# Fitting a minibinder to a histidine phosphatase family protein

A histidine in the target hydrogen-bonds to the backbone of the binder's very last residue. The target is a histidine phosphatase family protein from Oscillospiraceae, and the 73-residue minibinder meets it with helix 1, helix 3 and a tail loop. All structures here, and all verdicts on whether binding rises, falls or holds, are computed rather than measured.

Target sequence: MKRIITLQHCQSEQHINGMMGGWNDWELTKLGFEQARRIGERLGAELKGQSVKIYSSDLKRAAHTAAPLAERLGVEVEYRKELREKNFGPAVMGKSQEWYREHCDNFGDNIDERCMPGAETKREIYERLMPLCEEMLGRPEDTLVLVSHGGALSVWNVVWLGLPPEVMNTCGIFGKAGTVGEFNIYEGWERRIVRAGDLSYIRD

Starting binder: SDELGLTKDEIQDILYEAQKVFWKNDSVELGKEVIKELVAADPNATDASYELILKIFDAAVAYDRGENEFAHQ

Co-folded model of the target and the binder:
Amino acid sequence: MKRIITLQHCQSEQHINGMMGGWNDWELTKLGFEQARRIGERLGAELKGQSVKIYSSDLKRAAHTAAPLAERLGVEVEYRKELREKNFGPAVMGKSQEWYREHCDNFGDNIDERCMPGAETKREIYERLMPLCEEMLGRPEDTLVLVSHGGALSVWNVVWLGLPPEVMNTCGIFGKAGTVGEFNIYEGWERRIVRAGDLSYIRD
Amino acid sequence: SDELGLTKDEIQDILYEAQKVFWKNDSVELGKEVIKELVAADPNATDASYELILKIFDAAVAYDRGENEFAHQ
Repeated sequence: MKRIITLQHCQSEQHINGMMGGWNDWELTKLGFEQARRIGERLGAELKGQSVKIYSSDLKRAAHTAAPLAERLGVEVEYRKELREKNFGPAVMGKSQEWYREHCDNFGDNIDERCMPGAETKREIYERLMPLCEEMLGRPEDTLVLVSHGGALSVWNVVWLGLPPEVMNTCGIFGKAGTVGEFNIYEGWERRIVRAGDLSYIRD
Repeated sequence: SDELGLTKDEIQDILYEAQKVFWKNDSVELGKEVIKELVAADPNATDASYELILKIFDAAVAYDRGENEFAHQ
């Protein structure tokens, strides 16, 4: 592969209804579907004529963000649980952000803490993304597209740069719904983040 | 009770239009004016539905501005 493009899923219901996300399988909003359509049009035009492989989280908001791009390029999406958002544990299923704030003892500020029983740690997310990154480095396609979630992609940035996961105790690189990221390897040795936080695909 | 008078889909339609105006113009005030106009034009809308739509729109604005700690999910 020559480069990796990340796509953070578009606006979804938990962004506006006060509910917890994570593994709750919220749909895109009406605006979110329009954002996904615009990305498919604009990013699809940029990738025309390239060989492209698309990986996506299997959660609806990610899968439906990927769909317009995949359709425009005529490629199938490979769904990967490794690209899911942080699992907040079973007690968070169906719960509001207000409930969560009242019942958790921490917000996962330490990479080895679980915010709720059965929740993933940031270190565990790092560990599930590392083998996926190695797999992608070996792919023959010109461009790999990863469709995922804000929490998971913040960890992806650390994995890509080869940084120790402990840096996430004090810093992170985060995007918003509809953010495009671009990653390459300069002259065969230097892993680069070429773009971060690019919202131009969903804006006018 | 059906205090809202609007369905989930109708509420999302109003929010969709308001959010487009907010984004295009970078203006919370213009977005809220769209909500006011669309609610006033809908015979089924109630004070409760207007208040709910405004609350959701404020959440969408806070999300867009990075003011929501859960924005990354």

## The helices against target Ile16 and Lys30

Does I56E improve binding to the target? Yes, predicted binding improves greatly, and this variant becomes the best design so far. In binder helix 3, isoleucine and glutamate both rest against target Ile16, while binder Gln12 gains contact with target Thr29. These small shifts do not explain so large a gain.

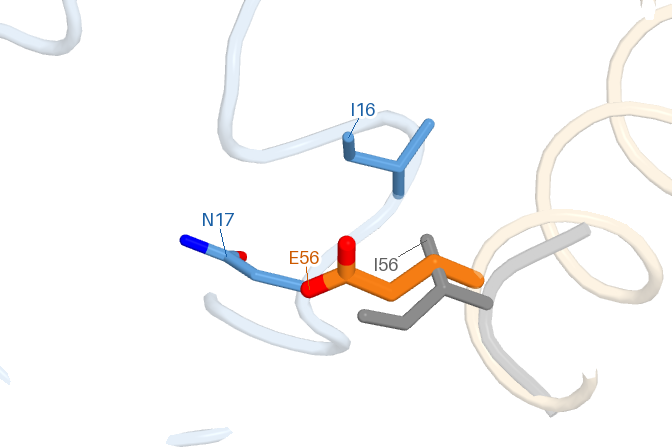
I56E beside target Ile16 and Asn17, with the old side chain gray, the new one orange and target residues blue. Here and below, any dashes link polar atoms that lie close in one sampled model; a bond that most other predictions lack is treated as absent in the text.

Does Q12E help or hurt? Neither, by prediction, so glutamine stays. In helix 1, binder Gln12 lies against target Thr29 and Lys30 and hydrogen-bonds to the Lys30 backbone. Glutamate gives up these contacts and brings its negative charge near target Glu13, at surprisingly little cost.

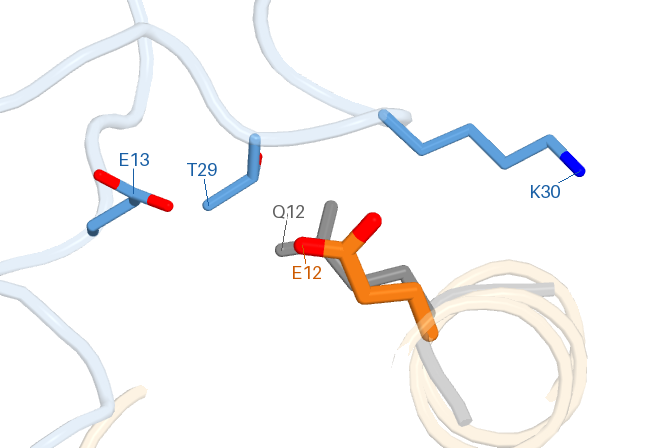
Q12E with target Glu13, Thr29 and Lys30.

Could you tell me whether A59N improves affinity? Yes, predicted affinity improves, and the mutation is carried forward. Alanine in helix 3 simply touches target Ile16. Asparagine keeps that contact and adds a hydrogen bond to the Ile16 backbone, a likely source of the gain that a methyl group cannot supply.

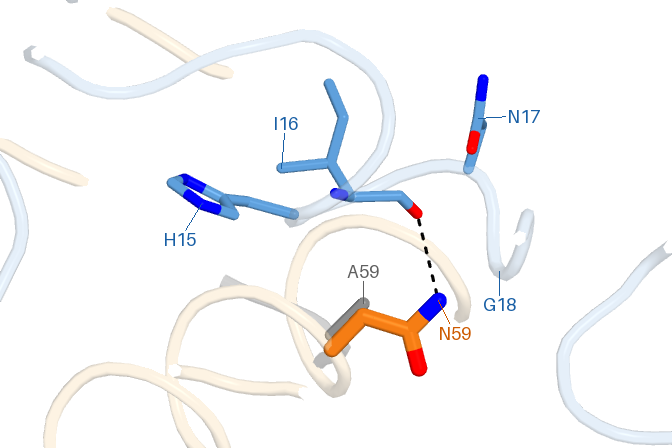
A59N with target His15, Ile16, Asn17 and Gly18.

Does D13L make the binder stickier? No, it is predicted to be less sticky, and aspartate stays. Binder Asp13, in helix 1, forms a salt bridge with target Lys30. Leucine still leans on the lysine but cannot pair with its charge, which probably accounts for the loss.

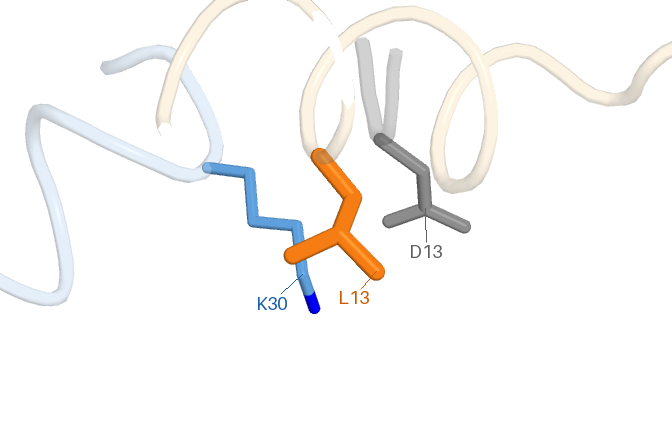
D13L beside target Lys30.

Can Q12L be regarded as beneficial? No, it is modelled as detrimental and is set aside. Leucine loses glutamine's contacts with target Thr29 and Lys30 and only grazes target Ile16. Farther away, binder Tyr63 lets go of target Ala177, and binder His72 loses a backbone hydrogen bond to target Gly150. Since glutamate shed the same local contacts harmlessly, polarity may matter more here than any particular bond.

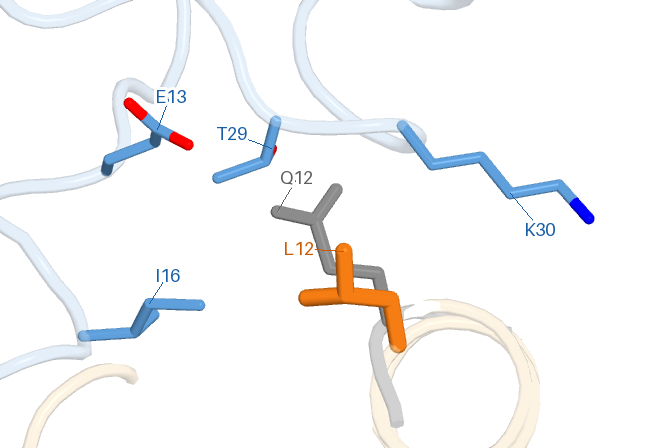
Q12L with target Glu13, Ile16, Thr29 and Lys30.

## The tail loop and neighboring helix 3

Does A71V make this a weaker binder? Not weaker, just equivalent in the prediction, so alanine stays. Binder Ala71 brushes target His15 from the tail, whereas valine finds no lasting partner. The tail also loses contact with target Phe107 and a backbone hydrogen bond to target Gly150, without evident penalty.

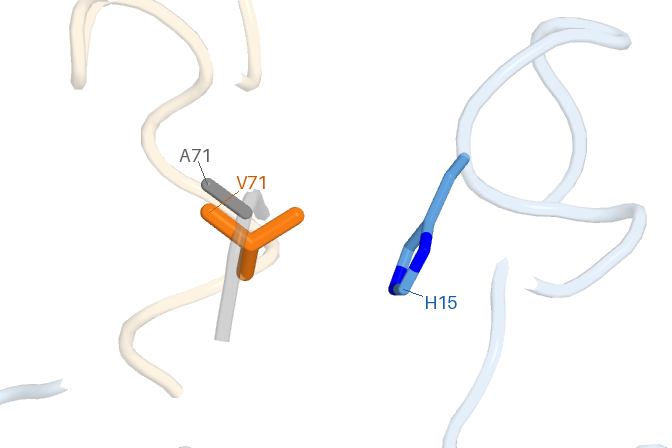
A71V near target His15.

Does A60E/E69D improve binding? No, predicted binding is far worse, and neither mutation is kept. In helix 3, binder Ala60 skims target Gln11, His15 and Ile16, while glutamate hydrogen-bonds to Gln11. In the tail, the shorter Asp69 retains the salt bridge to target Arg101, but both it and binder Phe70 lose contact with target Phe107. A new salt bridge from binder Asp64 to target Lys176 does not compensate. Crowding a charge into alanine's space could be costly, as could loosening the tail, and this pair cannot separate the two.

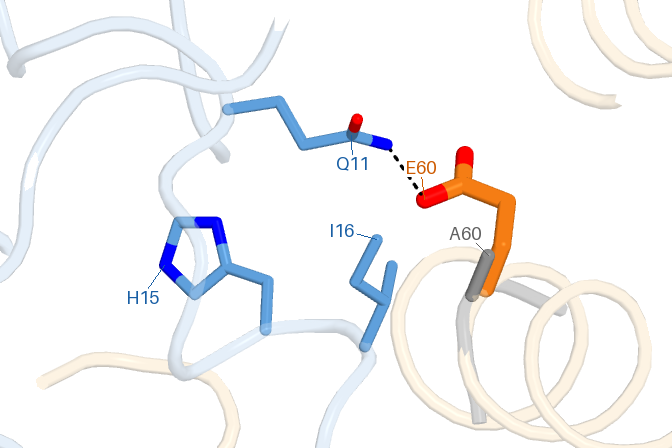
A60E with target Gln11, His15 and Ile16.

Does F70R help or hurt? Neither, according to the computation, and phenylalanine remains. Binder Phe70 nestles among target Met20, Gln97, Tyr100, Arg101 and Phe107, while arginine only grazes target Phe88 and Asp109. Binder His72 also loses its hold on target Gly150, Gly151 and Phe174, although binder Ala71 gains contact with target Tyr100. The contacts do not explain why so much can be given up.

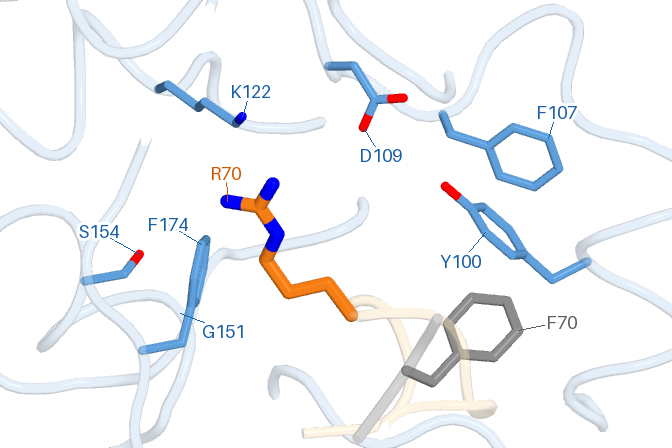
F70R with target residues including Tyr100, Phe107, Asp109 and Phe174.

## Helix 3 along target His15 and Ile16

Would you say that N59R improves affinity? No, predicted affinity is steady, so asparagine stays. Arginine preserves both the contact with target Ile16 and the hydrogen bond to its backbone, and also reaches target Asn17 and Gly18. The shared hydrogen bond seems to count for more than the added surface.

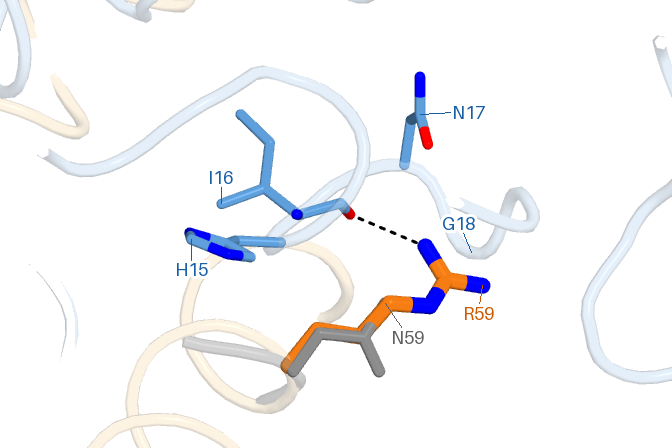
N59R with target His15, Ile16, Asn17 and Gly18.

Does E56W make the binder stickier? No, it is modelled as about equally sticky, and glutamate stays. In the best design so far, binder Glu56 lies against target Ile16 and Asn17, and tryptophan does likewise. Negative charge is therefore unlikely to explain the advantage over isoleucine. Perhaps isoleucine's branching next to the backbone fits this helical position poorly.

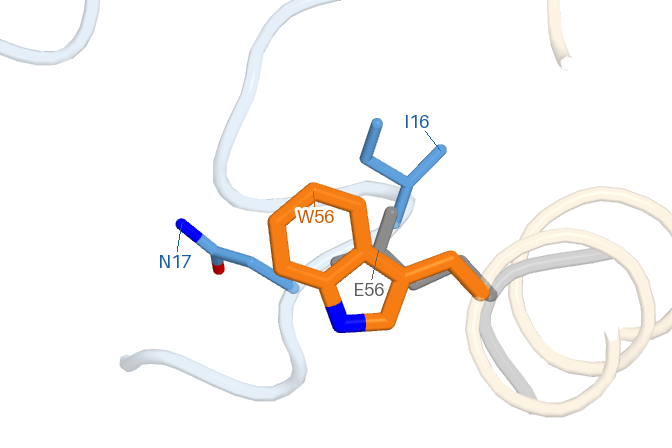
E56W beside target Ile16 and Asn17.

Can Y63S be regarded as beneficial? No, it is predicted to be inconsequential and is not adopted. In helix 3, binder Tyr63 touches target His15 and Ala177 and hydrogen-bonds to the Ala177 backbone. Serine scarcely reaches His15, and binder Phe70 loses contact with target Phe107. Despite its contacts, the tyrosine ring appears dispensable.

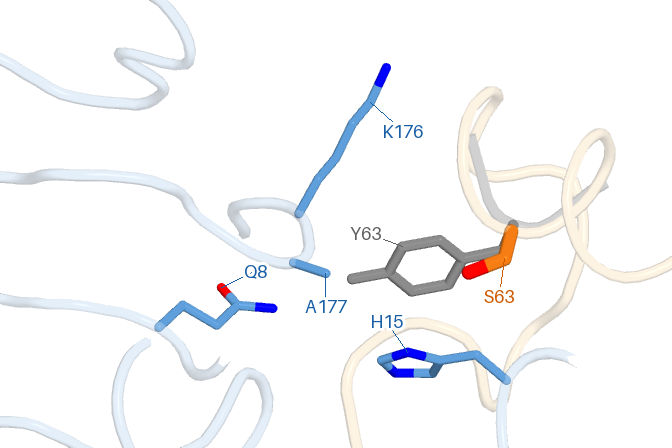
Y63S with target Gln8, His15, Lys176 and Ala177.

## Around target Leu31, Phe174 and Lys176

Might Y16V/D64E make this a weaker binder? Not weaker; it is predicted to be stronger, and both mutations join the best design so far. In helix 1, binder Tyr16 lies against target Leu31 and Glu34. Valine touches target Lys30 and Leu31, and binder Lys20 now pairs with target Glu34, possibly because the bulky ring is gone. In helix 3, Glu64 keeps aspartate's backbone hydrogen bond to target Lys176 and salt bridge to target Arg203, and adds a salt bridge to Lys176. This variant alone cannot assign the credit.

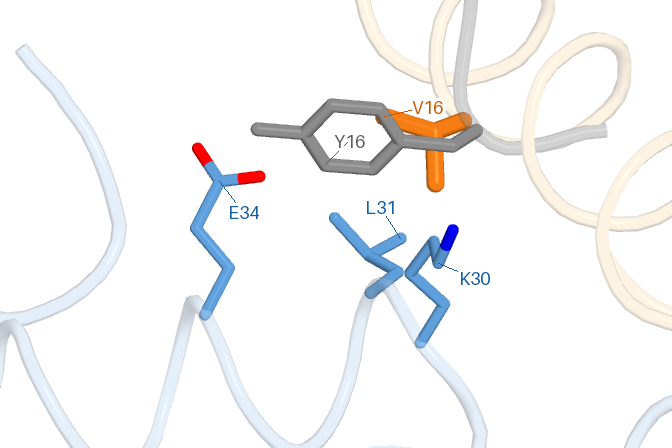
Y16V with target Lys30, Leu31 and Glu34.

Does A60E/H72L improve binding? No, it makes predicted binding worse, and the pair is dropped. Binder Glu60 again hydrogen-bonds to target Gln11, but binder Gln19 loses its own bond to that residue, and binder Val16 parts from target Lys30. In the tail, Leu72 retains histidine's contact with target Phe174 and backbone bond to target Gly150, but loses the one to target Gly151. Either mutation could be responsible, though A60E has now appeared in two unfavorable pairs.

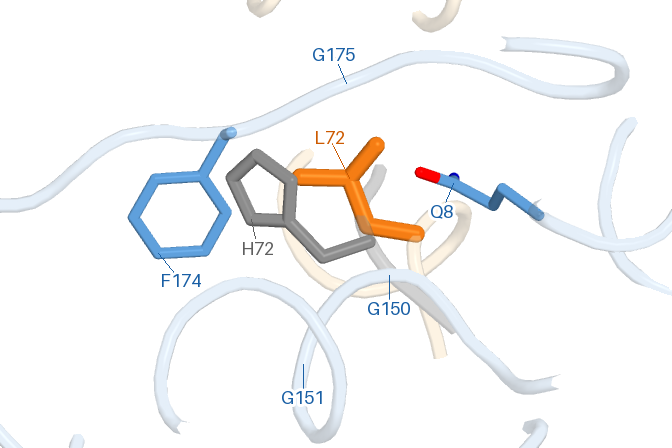
H72L with target Gln8, Gly150, Gly151, Phe174 and Gly175.

Does E64D help or hurt? Neither, in the model, so glutamate stays. Aspartate now makes the same salt bridges to target Lys176 and Arg203, along with the backbone hydrogen bond. Because undoing D64E costs little, the earlier paired gain probably came mainly from Y16V.

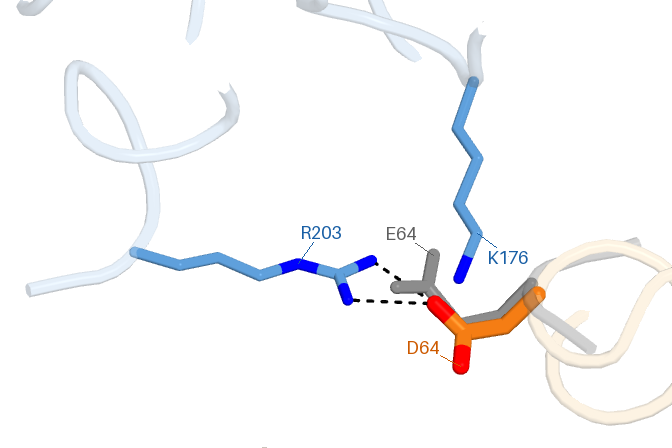
E64D with target Lys176 and Arg203.

## The tip of the tail

Could you tell me whether Q73I improves affinity? No, computed affinity holds steady, and glutamine is retained. Binder Gln73 hydrogen-bonds through its backbone to target His9 and Gln14, and through its side chain to the backbone of target Gly21 and Gly22. Isoleucine loses these bonds, keeps contact with target Phe88 and adds target Glu85. Polar groups must shed water to form such bonds, which may leave their net value small.

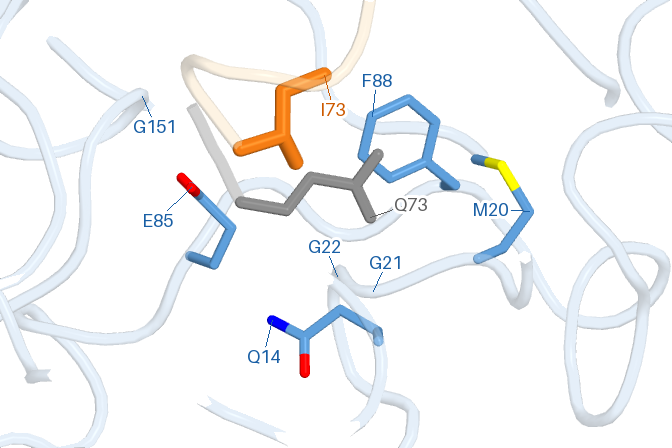
Q73I with target residues including Gln14, Gly21, Gly22, Glu85 and Phe88.

Does Q73S make the binder stickier? No, it is expected to be about equally sticky, so glutamine stays again. Serine also forfeits the hydrogen bonds and touches only target Glu85. With three such different side chains performing alike, the tip appears permissive.

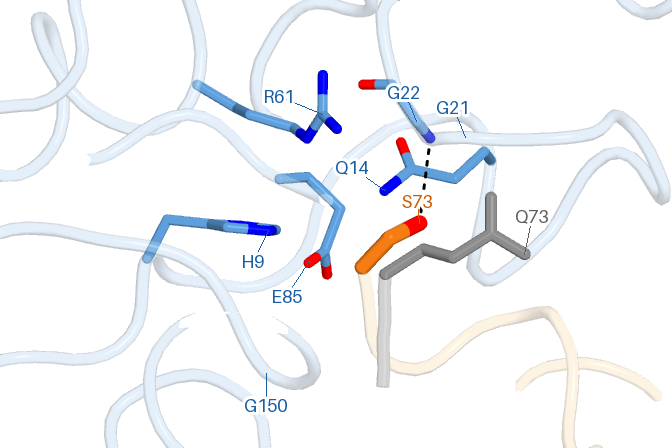
Q73S with target residues including His9, Gln14, Gly21, Gly22 and Glu85.

## Around target His15, Arg101 and Asp109

Can Y63I/E69K be regarded as beneficial? No, its predicted effect is inconsequential, and neither mutation is kept. Binder Ile63 touches target His15 as tyrosine does. Binder Lys69 stays against target Phe107 but trades the salt bridge with target Arg101 for one with target Asp109, while binder Phe70 loses contact with target Met20. Having both charges within reach may let the tail tolerate the reversal.

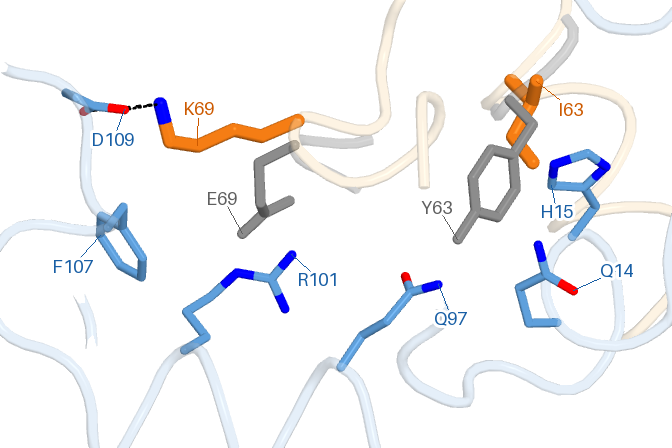
Y63I/E69K with target residues including His15, Arg101, Phe107 and Asp109.

Does F70K make this a weaker binder? Not weaker, just equivalent by computation, and phenylalanine stays. Of the ring's partners, lysine keeps only target Phe107, but it adds a salt bridge to target Asp109. Binder Asn68 and Glu69 lose their bonds to target Gln97 and Arg101, respectively. Meanwhile binder Ala71 settles against target Gln97 and Tyr100, and binder Gln73 gains a backbone bond with target Gly22. The tail seems to compensate by rearranging.

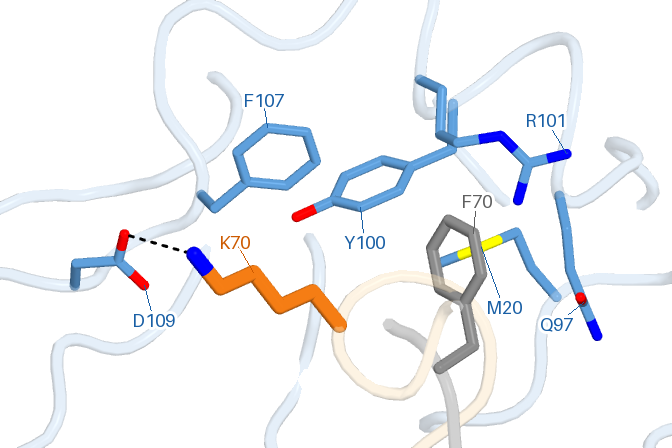
F70K with target Met20, Gln97, Tyr100, Arg101, Phe107 and Asp109.

## The whole interface

The best design overall carries Y16V/I56E/A59N/D64E. It is predicted to bind far better than the starting binder, and its interface is modelled with confidence.

Final binder: SDELGLTKDEIQDILVEAQKVFWKNDSVELGKEVIKELVAADPNATDASYELILKEFDNAVAYERGENEFAHQ

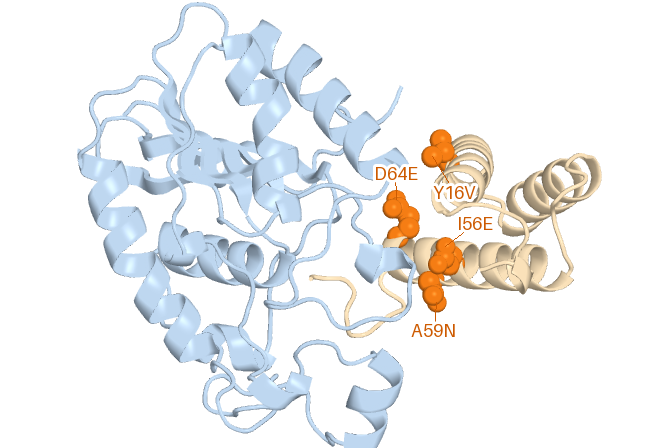
The final complex, with the target pale blue, the binder pale orange and side chains that differ from the start as orange spheres.

On binder helix 1, the predictions favor a polar residue at 12, aspartate at 13 to pair with target Lys30, and probably a compact valine at 16 beside target Leu31. On helix 3, they favor glutamate or tryptophan at 56, and asparagine or arginine at 59 to hydrogen-bond with the backbone of target Ile16. Either acidic residue serves at 64, facing target Lys176 and Arg203.

Binder positions 63, 70, 71 and 73 tolerate the substitutions tried, so a well-connected side chain is not necessarily an essential one. The predictions favor avoiding leucine at 12 or 13 and isoleucine at 56. They also favor keeping binder Ala60 and His72 and not shortening Glu69 to aspartate, though that advice rests only on paired mutations.